Target: Regulatory protein RecX, from Cytophagales (possibly one domain of it): MTDLLKDALRKAAMFCAYQERTQQEVRERLKDWGVLGDDAEEVIAELIQQNYLNEERFAKSFAGGKFRVKGWGRRKIKQHLQQRGISGYNLDQAMKEIAPDDYQATLQELLTKKRQSLRDENPLVIKQKLVRYALSKGYETDLIFTVLGNE

Starting binder, a 72-residue minibinder: DDDDEEVEELARELLQQFSEAEFRELLRAMRREVESLEAAGLEGSLAYAIAVHLYRYFRRVFRAYRRLAREQ

Modelled complex:
Amino acid sequence: MTDLLKDALRKAAMFCAYQERTQQEVRERLKDWGVLGDDAEEVIAELIQQNYLNEERFAKSFAGGKFRVKGWGRRKIKQHLQQRGISGYNLDQAMKEIAPDDYQATLQELLTKKRQSLRDENPLVIKQKLVRYALSKGYETDLIFTVLGNE
Amino acid sequence: DDDDEEVEELARELLQQFSEAEFRELLRAMRREVESLEAAGLEGSLAYAIAVHLYRYFRRVFRAYRRLAREQ
Repeated sequence: MTDLLKDALRKAAMFCAYQERTQQEVRERLKDWGVLGDDAEEVIAELIQQNYLNEERFAKSFAGGKFRVKGWGRRKIKQHLQQRGISGYNLDQAMKEIAPDDYQATLQELLTKKRQSLRDENPLVIKQKLVRYALSKGYETDLIFTVLGNE
Repeated sequence: DDDDEEVEELARELLQQFSEAEFRELLRAMRREVESLEAAGLEGSLAYAIAVHLYRYFRRVFRAYRRLAREQ
């Protein structure tokens, strides 16, 4: 590895140490530093070897964080992970961070809190707003109607 | 008006999450609920009013969804 690439590797390692990154993210940052093609892939391979970069770890952290902190459903989490180049095995592993019992319970809690914040008294408008809210959070339609039907 | 803006905002969100086929299936499920309540003679019930309201609302969202999809 050339001295130029060793310098790029040190900067990229700092970039990864700041927060979890995807390979796509590192590739774009290397491009901004003028490191392209086979040179960029060599740096990425070294970051992986040194465990600075791990897409399974990124995907699990992303999914767990978005679910716990933002209350995102699987559809929205998957979409955002896929936009970041995460698919296949790493996507499947990320979804395992969301326990099925926690998932339904979180949707129930979100809808209960949303219901309490609504000033509407018209049950038609209330149901519309609850379904709209759950869909915008990325929850599956059958689960939404199951949870709302259990009220 | 504000309702149109709300509908368009949801349509933009769902464009990122739903294929057209999935959205059509959502609408079909809502329509089947309305039809099931009609078959049971429950047109005067609150459940029926809610089902009709949701179906009509999400049809508006779907029209916005399709327009936005064509503009992509």

Every structure and every binding outcome described here is computed; none has been measured.

## Trial 1: E13Q

The binder is changed by E13Q, in its first helix. What follows for predicted binding is a severe impairment, so the starting design remains the incumbent. Before the change, the binder's Glu13 forms a salt bridge with the target's Lys76 and rests against the target's Ser136. Gln13 is nearly the same size but carries no charge; the salt bridge disappears and only a faint touch on Ser136 is left. A backbone hydrogen bond from the binder's Gln16 to the target's Gln79 is lost as well. The likely reason is the missing negative charge opposite a lysine.

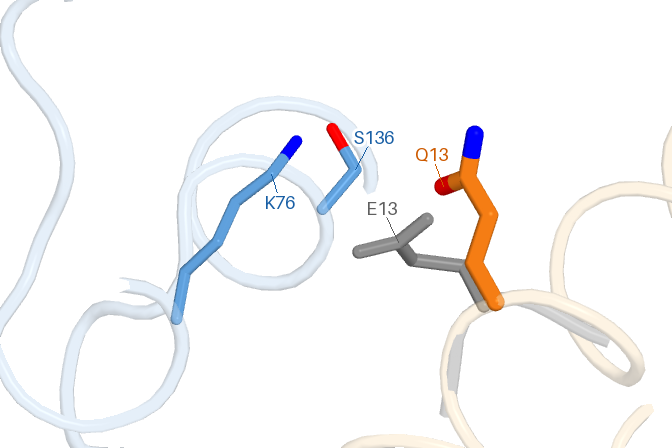
Close-up of E13Q, with the old side chain in gray, the new one in orange, and the target's Lys76 and Ser136 in blue. In every panel, a dashed line is a polar contact in that particular model; some don't hold up in repeat predictions, and the text doesn't count them.

## Trial 2: L10F

Predicted binding after L10F is stronger, and the changed design becomes the incumbent. Position 10 is also in the binder's first helix, where Leu10 lies against the target's Arg132. Phe10 keeps that contact and reaches the target's Leu135 too. Around it, the binder's Glu13 exchanges its salt bridge with Lys76 for a hydrogen bond to Ser136, Leu26 gains contact with the target's Phe145, and Tyr57 gains a hydrogen bond to Arg132. Two contacts go: the Gln16 backbone hydrogen bond to Gln79, and Leu46 against Pro123. A plausible reason is that the larger aromatic ring covers more of the target's nonpolar surface.

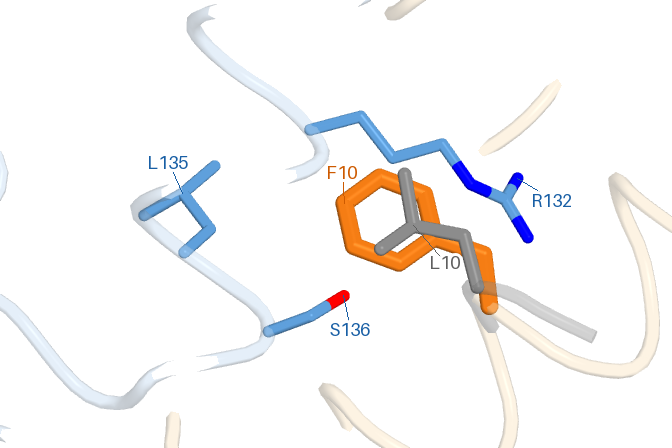
Close-up of L10F with the target's Arg132, Leu135 and Ser136.

## Trial 3: E6D, E13D, Y57F

According to the prediction, E6D, E13D and Y57F together make the binder far worse at holding the target, and the incumbent stays. The first two changes shorten acidic side chains in helix 1; the third removes a hydroxyl group in helix 3. Glu6 had a backbone hydrogen bond to the target's Arg132, while Asp6 scarcely meets that residue. Asp13 keeps the hydrogen bond to Ser136 but no longer lies snugly against it. Phe57 still covers the target's Gln128, yet cannot make the hydrogen bond that Tyr57 made to Arg132. The binder's Leu26 also loses Phe145. Shorter acids may simply reach less well, but the three changes cannot be separated here.

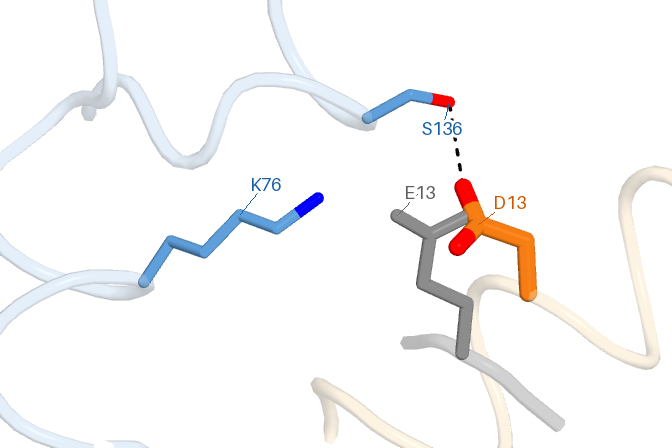
Close-up of E13D with the target's Lys76 and Ser136.

## Trial 4: F18Y

Once F18Y is made, the binder is expected to grip the target about as tightly as the incumbent does, so the change is not carried forward. Position 18 is in the loop between the binder's first two helices. Phe18 sits against the target's Arg75 and Leu135; Tyr18 keeps both contacts and adds a hydrogen bond to the backbone of the target's Tyr139. The binder's Glu13 also regains its salt bridge with Lys76, and Gln17 now touches Lys76, but the backbone hydrogen bond from Glu6 to Arg132 is lost. The gains and the loss may roughly cancel.

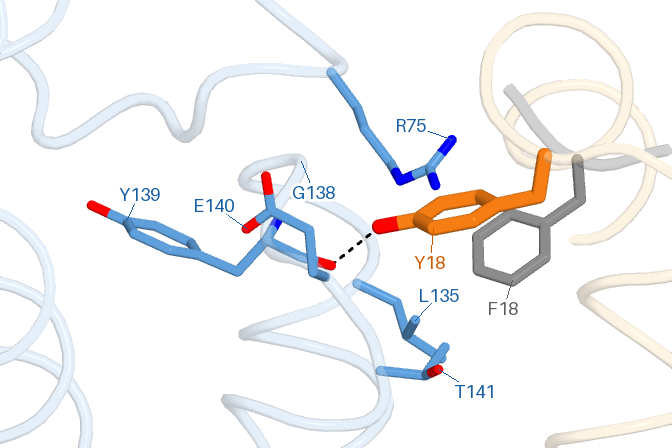
Close-up of F18Y with the target's Arg75, Leu135, Gly138, Tyr139, Glu140 and Thr141.

## Trial 5: F10L, E13W, Q16I

It seems that F10L, E13W and Q16I, when placed together in the incumbent, are highly unfavorable to predicted binding; the incumbent is kept. All three are in helix 1. Leu10 touches the target's Arg132 but no longer Leu135. Trp13 lies over Lys76 and Ser136 and hydrogen-bonds to the backbone of Leu135, so it is far from idle. Ile16 rests on Gln79 but has lost the hydrogen bond that Gln16 made there. Elsewhere, the binder's Tyr57 loses its hydrogen bond to Arg132. One possible reason is that nonpolar side chains at 13 and 16 give up polar partners, though the trial does not show which change does the harm.

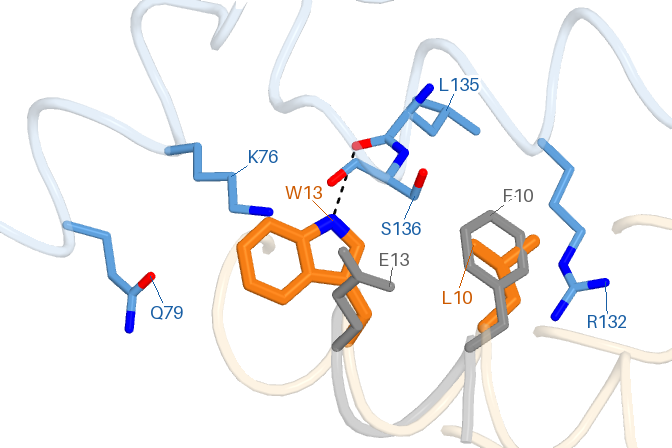
Close-up of E13W and F10L with the target's Lys76, Gln79, Arg132, Leu135 and Ser136.

## Trial 6: E6I, E13R, L26H

E6I, E13R and L26H vs. the incumbent: far weaker, by prediction, and the incumbent stands. In the incumbent, the binder's Glu6 has a backbone hydrogen bond to the target's Arg132, Glu13 bonds to Ser136, and Leu26 in helix 2 fills space beside Thr141 and Phe145. With the three changes, the model finds no trustworthy placement for the binder, so there are no new contacts to compare. Arg13 would put a positive charge in a region that contains Lys76, and His26 is more polar than the leucine it replaces; either could contribute.

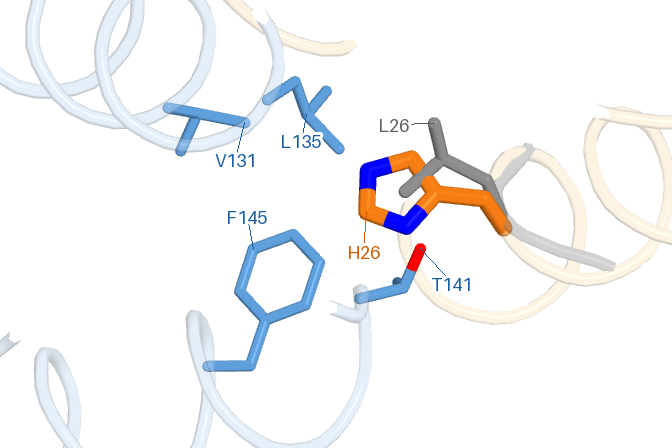
Close-up of L26H, the variant laid onto the earlier design's pose, with the target's Val131, Leu135, Thr141 and Phe145.

## Trial 7: E25R

The binder is changed by E25R, in helix 2. What follows for predicted binding is no clear net effect, and the incumbent is retained. Glu25 has no lasting contact with the target, and neither does Arg25. Even a full reversal of charge appears to matter little at this position, presumably because no target residue is close enough to respond strongly.

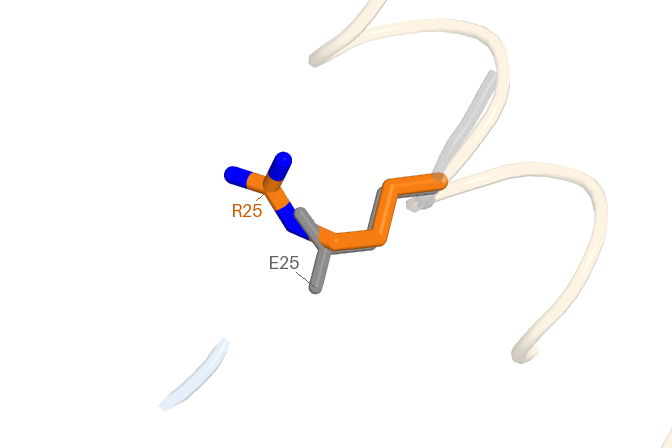
Close-up of E25R, where no target residue is close enough to be drawn.

## Trial 8: Q16K, Q17M, F18Y

Predicted binding after Q16K, Q17M and F18Y together is stronger, and the triple change becomes the new incumbent. The changes cover the end of helix 1 and the loop after it. Lys16 lies along the target's Gln79, where Gln16 had hydrogen-bonded. Met17 replaces a backbone hydrogen bond to Arg75 with broad contact across Arg75, Lys76, Gln79 and Ser136. Tyr18 touches Arg75, Leu135, Gly138, Tyr139 and Thr141, and hydrogen-bonds to the backbones of Leu135 and Tyr139. The binder's Leu14 and Ala29 gain Leu135 and Phe145, while the Glu6 backbone hydrogen bond and a contact between Leu54 and Val131 are lost. F18Y alone made no clear difference earlier, so the improvement probably needs Lys16, Met17 or the combination.

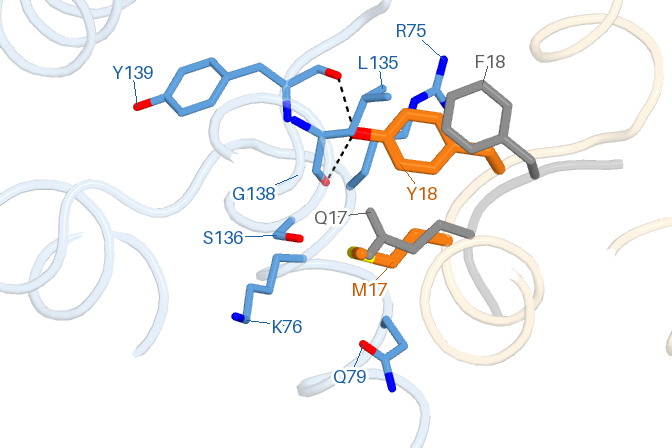
Close-up of F18Y and Q17M with the target's Arg75, Lys76, Gln79, Leu135, Ser136, Gly138 and Tyr139.

## Trial 9: E13Q, Y18T, A49Y

According to the prediction, E13Q, Y18T and A49Y together make the binder much worse at holding the target; the incumbent is unchanged. Here the binder settles in a different pose, so contacts cannot be matched one to one. Gln13 now only grazes the target's Pro123 instead of bonding to Ser136. Thr18 meets Leu124, and the wide set of contacts made by Tyr18 is gone. In helix 3, Tyr49 replaces an alanine that hardly met Leu124, and now contacts Arg75 and Leu135 with a hydrogen bond to Arg75. Losing the acid at 13 and the aromatic ring at 18 may remove what held the original pose, but the bulkier residue at 49 could also be responsible.

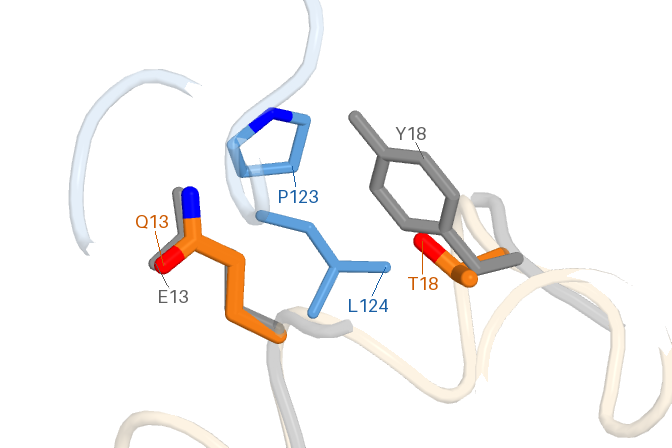
Close-up of Y18T and E13Q, the old binder laid onto the new pose, with the target's Pro123 and Leu124.

## Trial 10: D2K, E25R, F58Y

Once D2K, E25R and F58Y are made, the binder is predicted to grip the target about as tightly as the incumbent does, and none of them is carried forward. Lys2, near the start of helix 1, has no steady contact, just like Asp2. Arg25 only brushes the target's Asp142. In helix 3, Tyr58 keeps Phe58's contacts with Val131 and Leu135, adds Gln128, and hydrogen-bonds to the backbones of Gln128 and Arg132. The binder's Glu22 also gains contact with Thr141. These additions bring no clear benefit, and the contacts do not explain why.

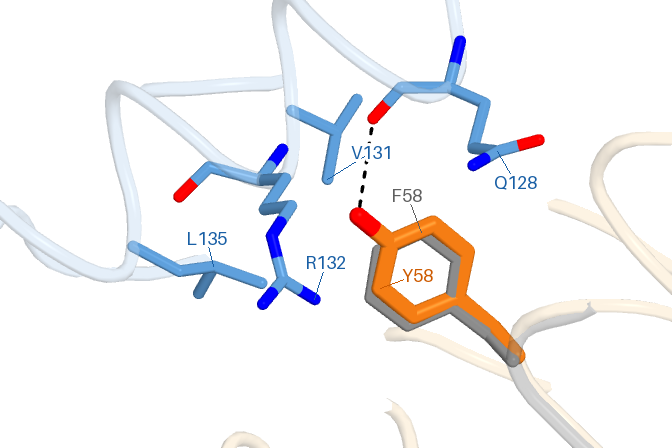
Close-up of F58Y with the target's Gln128, Val131, Arg132 and Leu135.

## Trial 11: E6R, K16F, E22K

It seems that E6R, K16F and E22K, when placed together in the incumbent, are unfavorable to predicted binding, so the incumbent remains. The binder's Glu6 had a salt bridge with the target's Arg132; Arg6 hardly meets it. Phe16 rests on Gln79, as Lys16 did. In helix 2, Glu22 paired with Arg75, whereas Lys22 places a like charge near it. Tyr18 loses Gly138, Tyr139 and Thr141. There are gains too: Asp2 pairs with Arg132, and Leu46 and Ile50 reach Pro123. Repulsion between positive charges is a reasonable explanation, although the shares of the three changes are unknown.

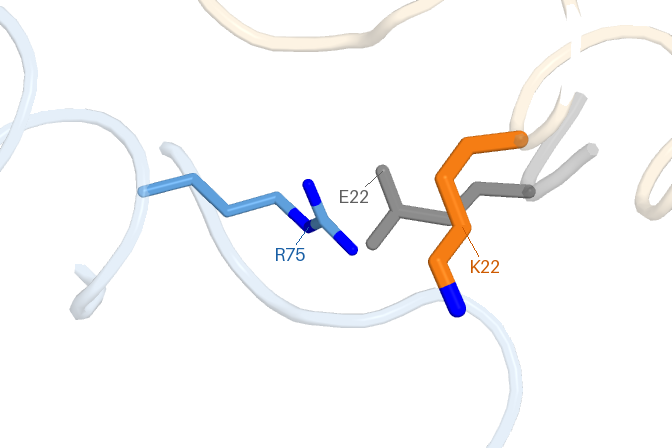
Close-up of E22K with the target's Arg75.

## Trial 12: L54E, Y57F, F58L

L54E, Y57F and F58L vs. the incumbent: far weaker in the prediction, and the incumbent holds its place. All three are in the binder's helix 3. There, Leu54 lies against the target's Lys127 and Gln128, Tyr57 covers Gln128 and hydrogen-bonds to Arg132, and Phe58 sits against Val131 and Leu135. After the changes, no dependable binding pose emerges, so the new side chains cannot be assigned contacts. Reduced nonpolar and aromatic surface along this helix may be the cause, but the trial does not isolate any one position.

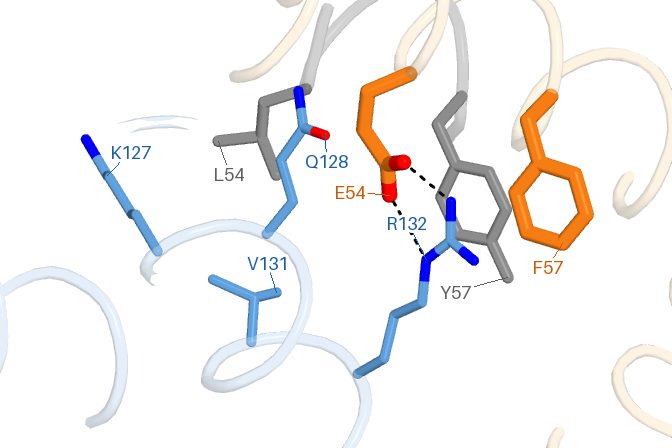
Close-up of L54E and Y57F with the target's Lys127, Gln128, Val131 and Arg132.

## Trial 13: A29L

The binder is changed by A29L, in helix 2. What follows for predicted binding is no clear net effect, and the incumbent keeps Ala29. Both the small alanine and the larger leucine rest against the target's Phe145. Since both are nonpolar, the exchange probably preserves the character of the contact, and the extra bulk earns nothing noticeable.

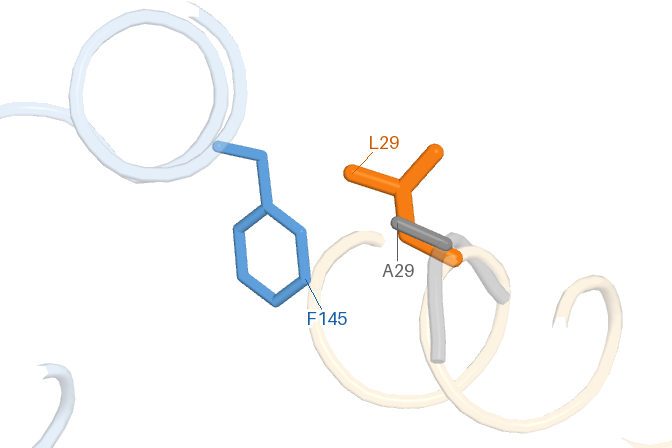
Close-up of A29L with the target's Phe145.

## Trial 14: F58Y

Predicted binding after F58Y alone is about the same, and the incumbent stays as it is. As in the earlier combination, Tyr58 holds on to the target's Val131 and Leu135, adds contact with Gln128, and hydrogen-bonds to the backbones of Gln128 and Arg132. Both residues offer an aromatic ring, which may be the feature that matters most here. The added hydrogen bonds are visible in the model but do not produce a clear gain.

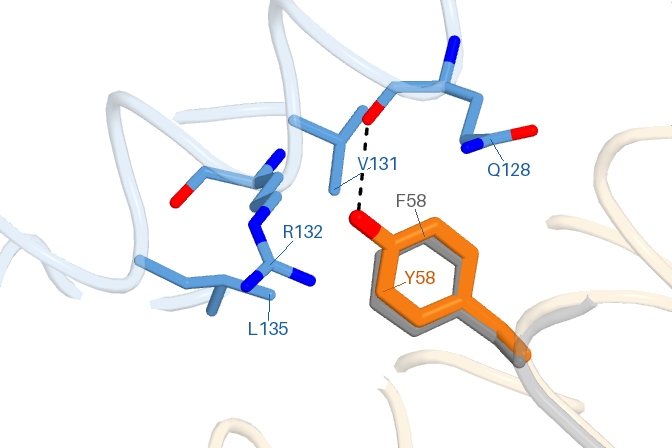
Close-up of F58Y with the target's Gln128, Val131, Arg132 and Leu135.

## Trial 15: F10N, Y18V, H53Y

According to the prediction, F10N, Y18V and H53Y together make the binder far worse at holding the target, and the incumbent is kept. Phe10 had covered the target's Arg132 and Leu135, and Tyr18 had its broad contacts around Arg75 and Tyr139. In helix 3, His53 had touched Leu124, Val125 and Gln128, with a hydrogen bond to Gln128. The changed binder has no reliably modelled position on the target. Two aromatic rings are lost, at 10 and 18, which may well weaken the hold; the effect of Tyr53 cannot be judged separately.

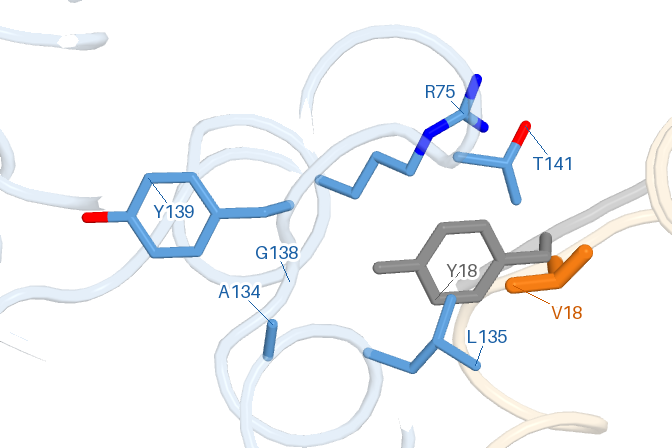
Close-up of Y18V with the target's Arg75, Ala134, Leu135, Gly138, Tyr139 and Thr141.

## Trial 16: E43Q

Once E43Q is made, the binder is expected to hold the target about as tightly as the incumbent does, and the change is not adopted. Position 43 is in the loop before helix 3. Neither Glu43 nor Gln43 has a steady contact with the target, so removing this charge probably leaves the interface largely alone.

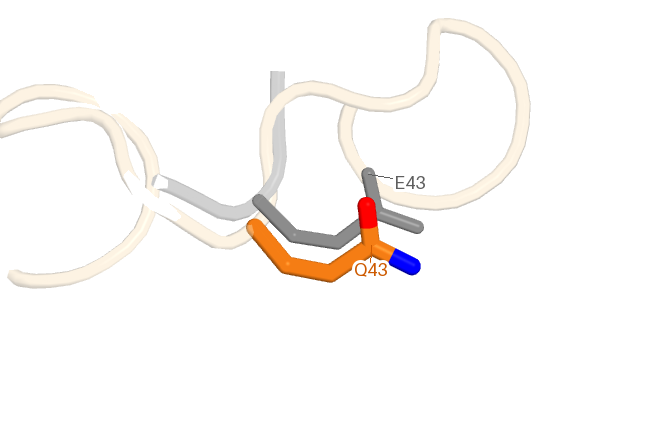
Close-up of E43Q, where no target residue is close enough to be drawn.

## Trial 17: Y18Q

It seems that Y18Q, when placed in the incumbent, is unfavorable to predicted binding; the incumbent stays. This change tests the loop position alone. Tyr18 touches the target's Arg75, Leu135, Gly138, Tyr139 and Thr141 and hydrogen-bonds to two backbone positions. Gln18 keeps only Arg75. The binder's Ala29 also loses Phe145. Glutamine is polar but has no aromatic ring, and that missing ring is the likeliest reason for the loss.

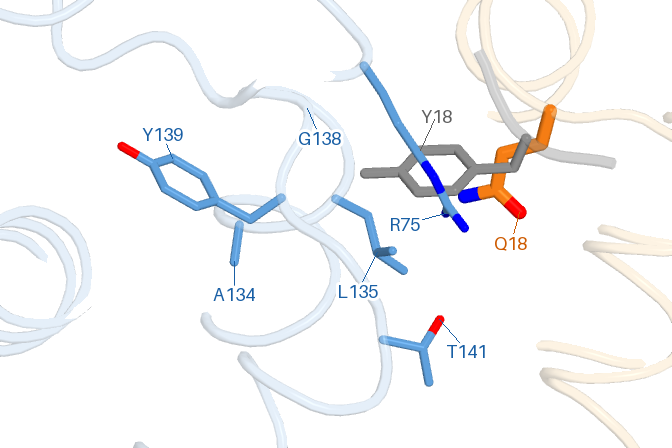
Close-up of Y18Q with the target's Arg75, Ala134, Leu135, Gly138, Tyr139 and Thr141.

## Trial 18: E22F, M30L, Y57F

E22F, M30L and Y57F vs. the incumbent: weaker, according to the prediction, and the incumbent remains. In helix 2, Phe22 gives up Glu22's salt bridge with the target's Arg75 and instead meets Leu135 and Thr141. Leu30 still touches Phe145, as Met30 did. In helix 3, Phe57 stays on Gln128 but loses Tyr57's hydrogen bond to Arg132. The binder's Tyr18 loses Tyr139 and Thr141, and Ala29 loses Phe145. The new nonpolar contacts may not repay the lost polar ones, though no single change can be blamed.

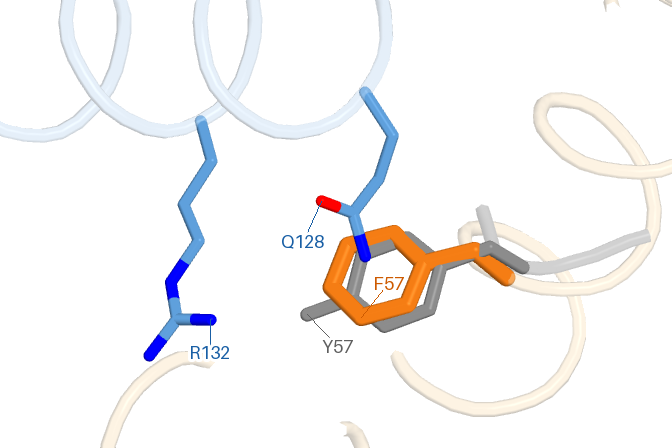
Close-up of Y57F with the target's Gln128 and Arg132.

## Trial 19: E6L

The binder is changed by E6L, in helix 1. What follows for predicted binding is no clear net effect, and the incumbent is retained. Glu6 has a salt bridge with the target's Arg132, while Leu6 barely reaches it. The binder's Asp2, however, gains a salt bridge with the same arginine, which may compensate for the loss.

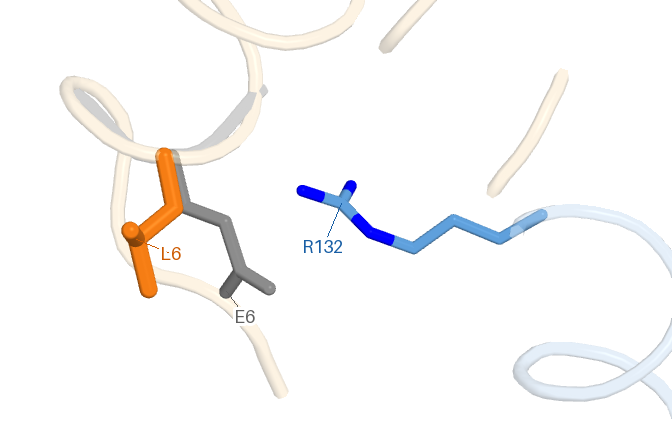
Close-up of E6L with the target's Arg132.

## The best design and what this target wants

The overall best is the design from trial 8, which carries L10F, Q16K, Q17M and F18Y. It is predicted to bind far better than the start.

Final binder: DDDDEEVEEFARELLKMYSEAEFRELLRAMRREVESLEAAGLEGSLAYAIAVHLYRYFRRVFRAYRRLAREQ

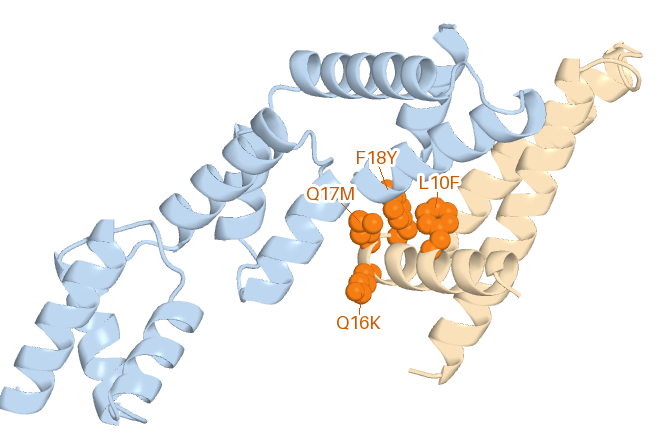
The whole final complex, with the target in pale blue, the binder in pale orange, and the side chains that differ from the start as orange spheres.

The predictions favor an acid at binder position 13, facing the target's Lys76 and Ser136. Glutamine alone was far worse there, and aspartate, tryptophan and arginine appeared only in failing combinations, so glutamate is the safe choice. At position 10, they favor phenylalanine over leucine, to cover Arg132 and Leu135.

Position 18 wants an aromatic side chain near Arg75, Leu135 and Tyr139. Phenylalanine and tyrosine were about equal when compared directly, while glutamine was worse. Lysine at 16 and methionine at 17 belong to the best design, but their separate contributions are unknown.

In helix 2, glutamate at 22 suits Arg75; lysine and phenylalanine there came only in weaker combinations. Nonpolar residues at 26, 29 and 30 suit the area around Phe145, and at 29 alanine serves as well as leucine. In helix 3, an aromatic residue at 58 fits against Val131 and Leu135, with phenylalanine and tyrosine about equal. Keeping Leu54 and Tyr57 is prudent, though neither was tested alone.

Position 6 is more forgiving, since leucine does about as well as glutamate despite the lost salt bridge. Positions 25 and 43 lie away from the steady contacts and offer little to gain. What to avoid, on these predictions, is removing the charge at 13 or the aromatic ring at 18. It is also wise, though less firmly supported, to avoid placing positive charge near Arg75 or Lys76. Extra contacts alone are no guarantee of a better predicted binder.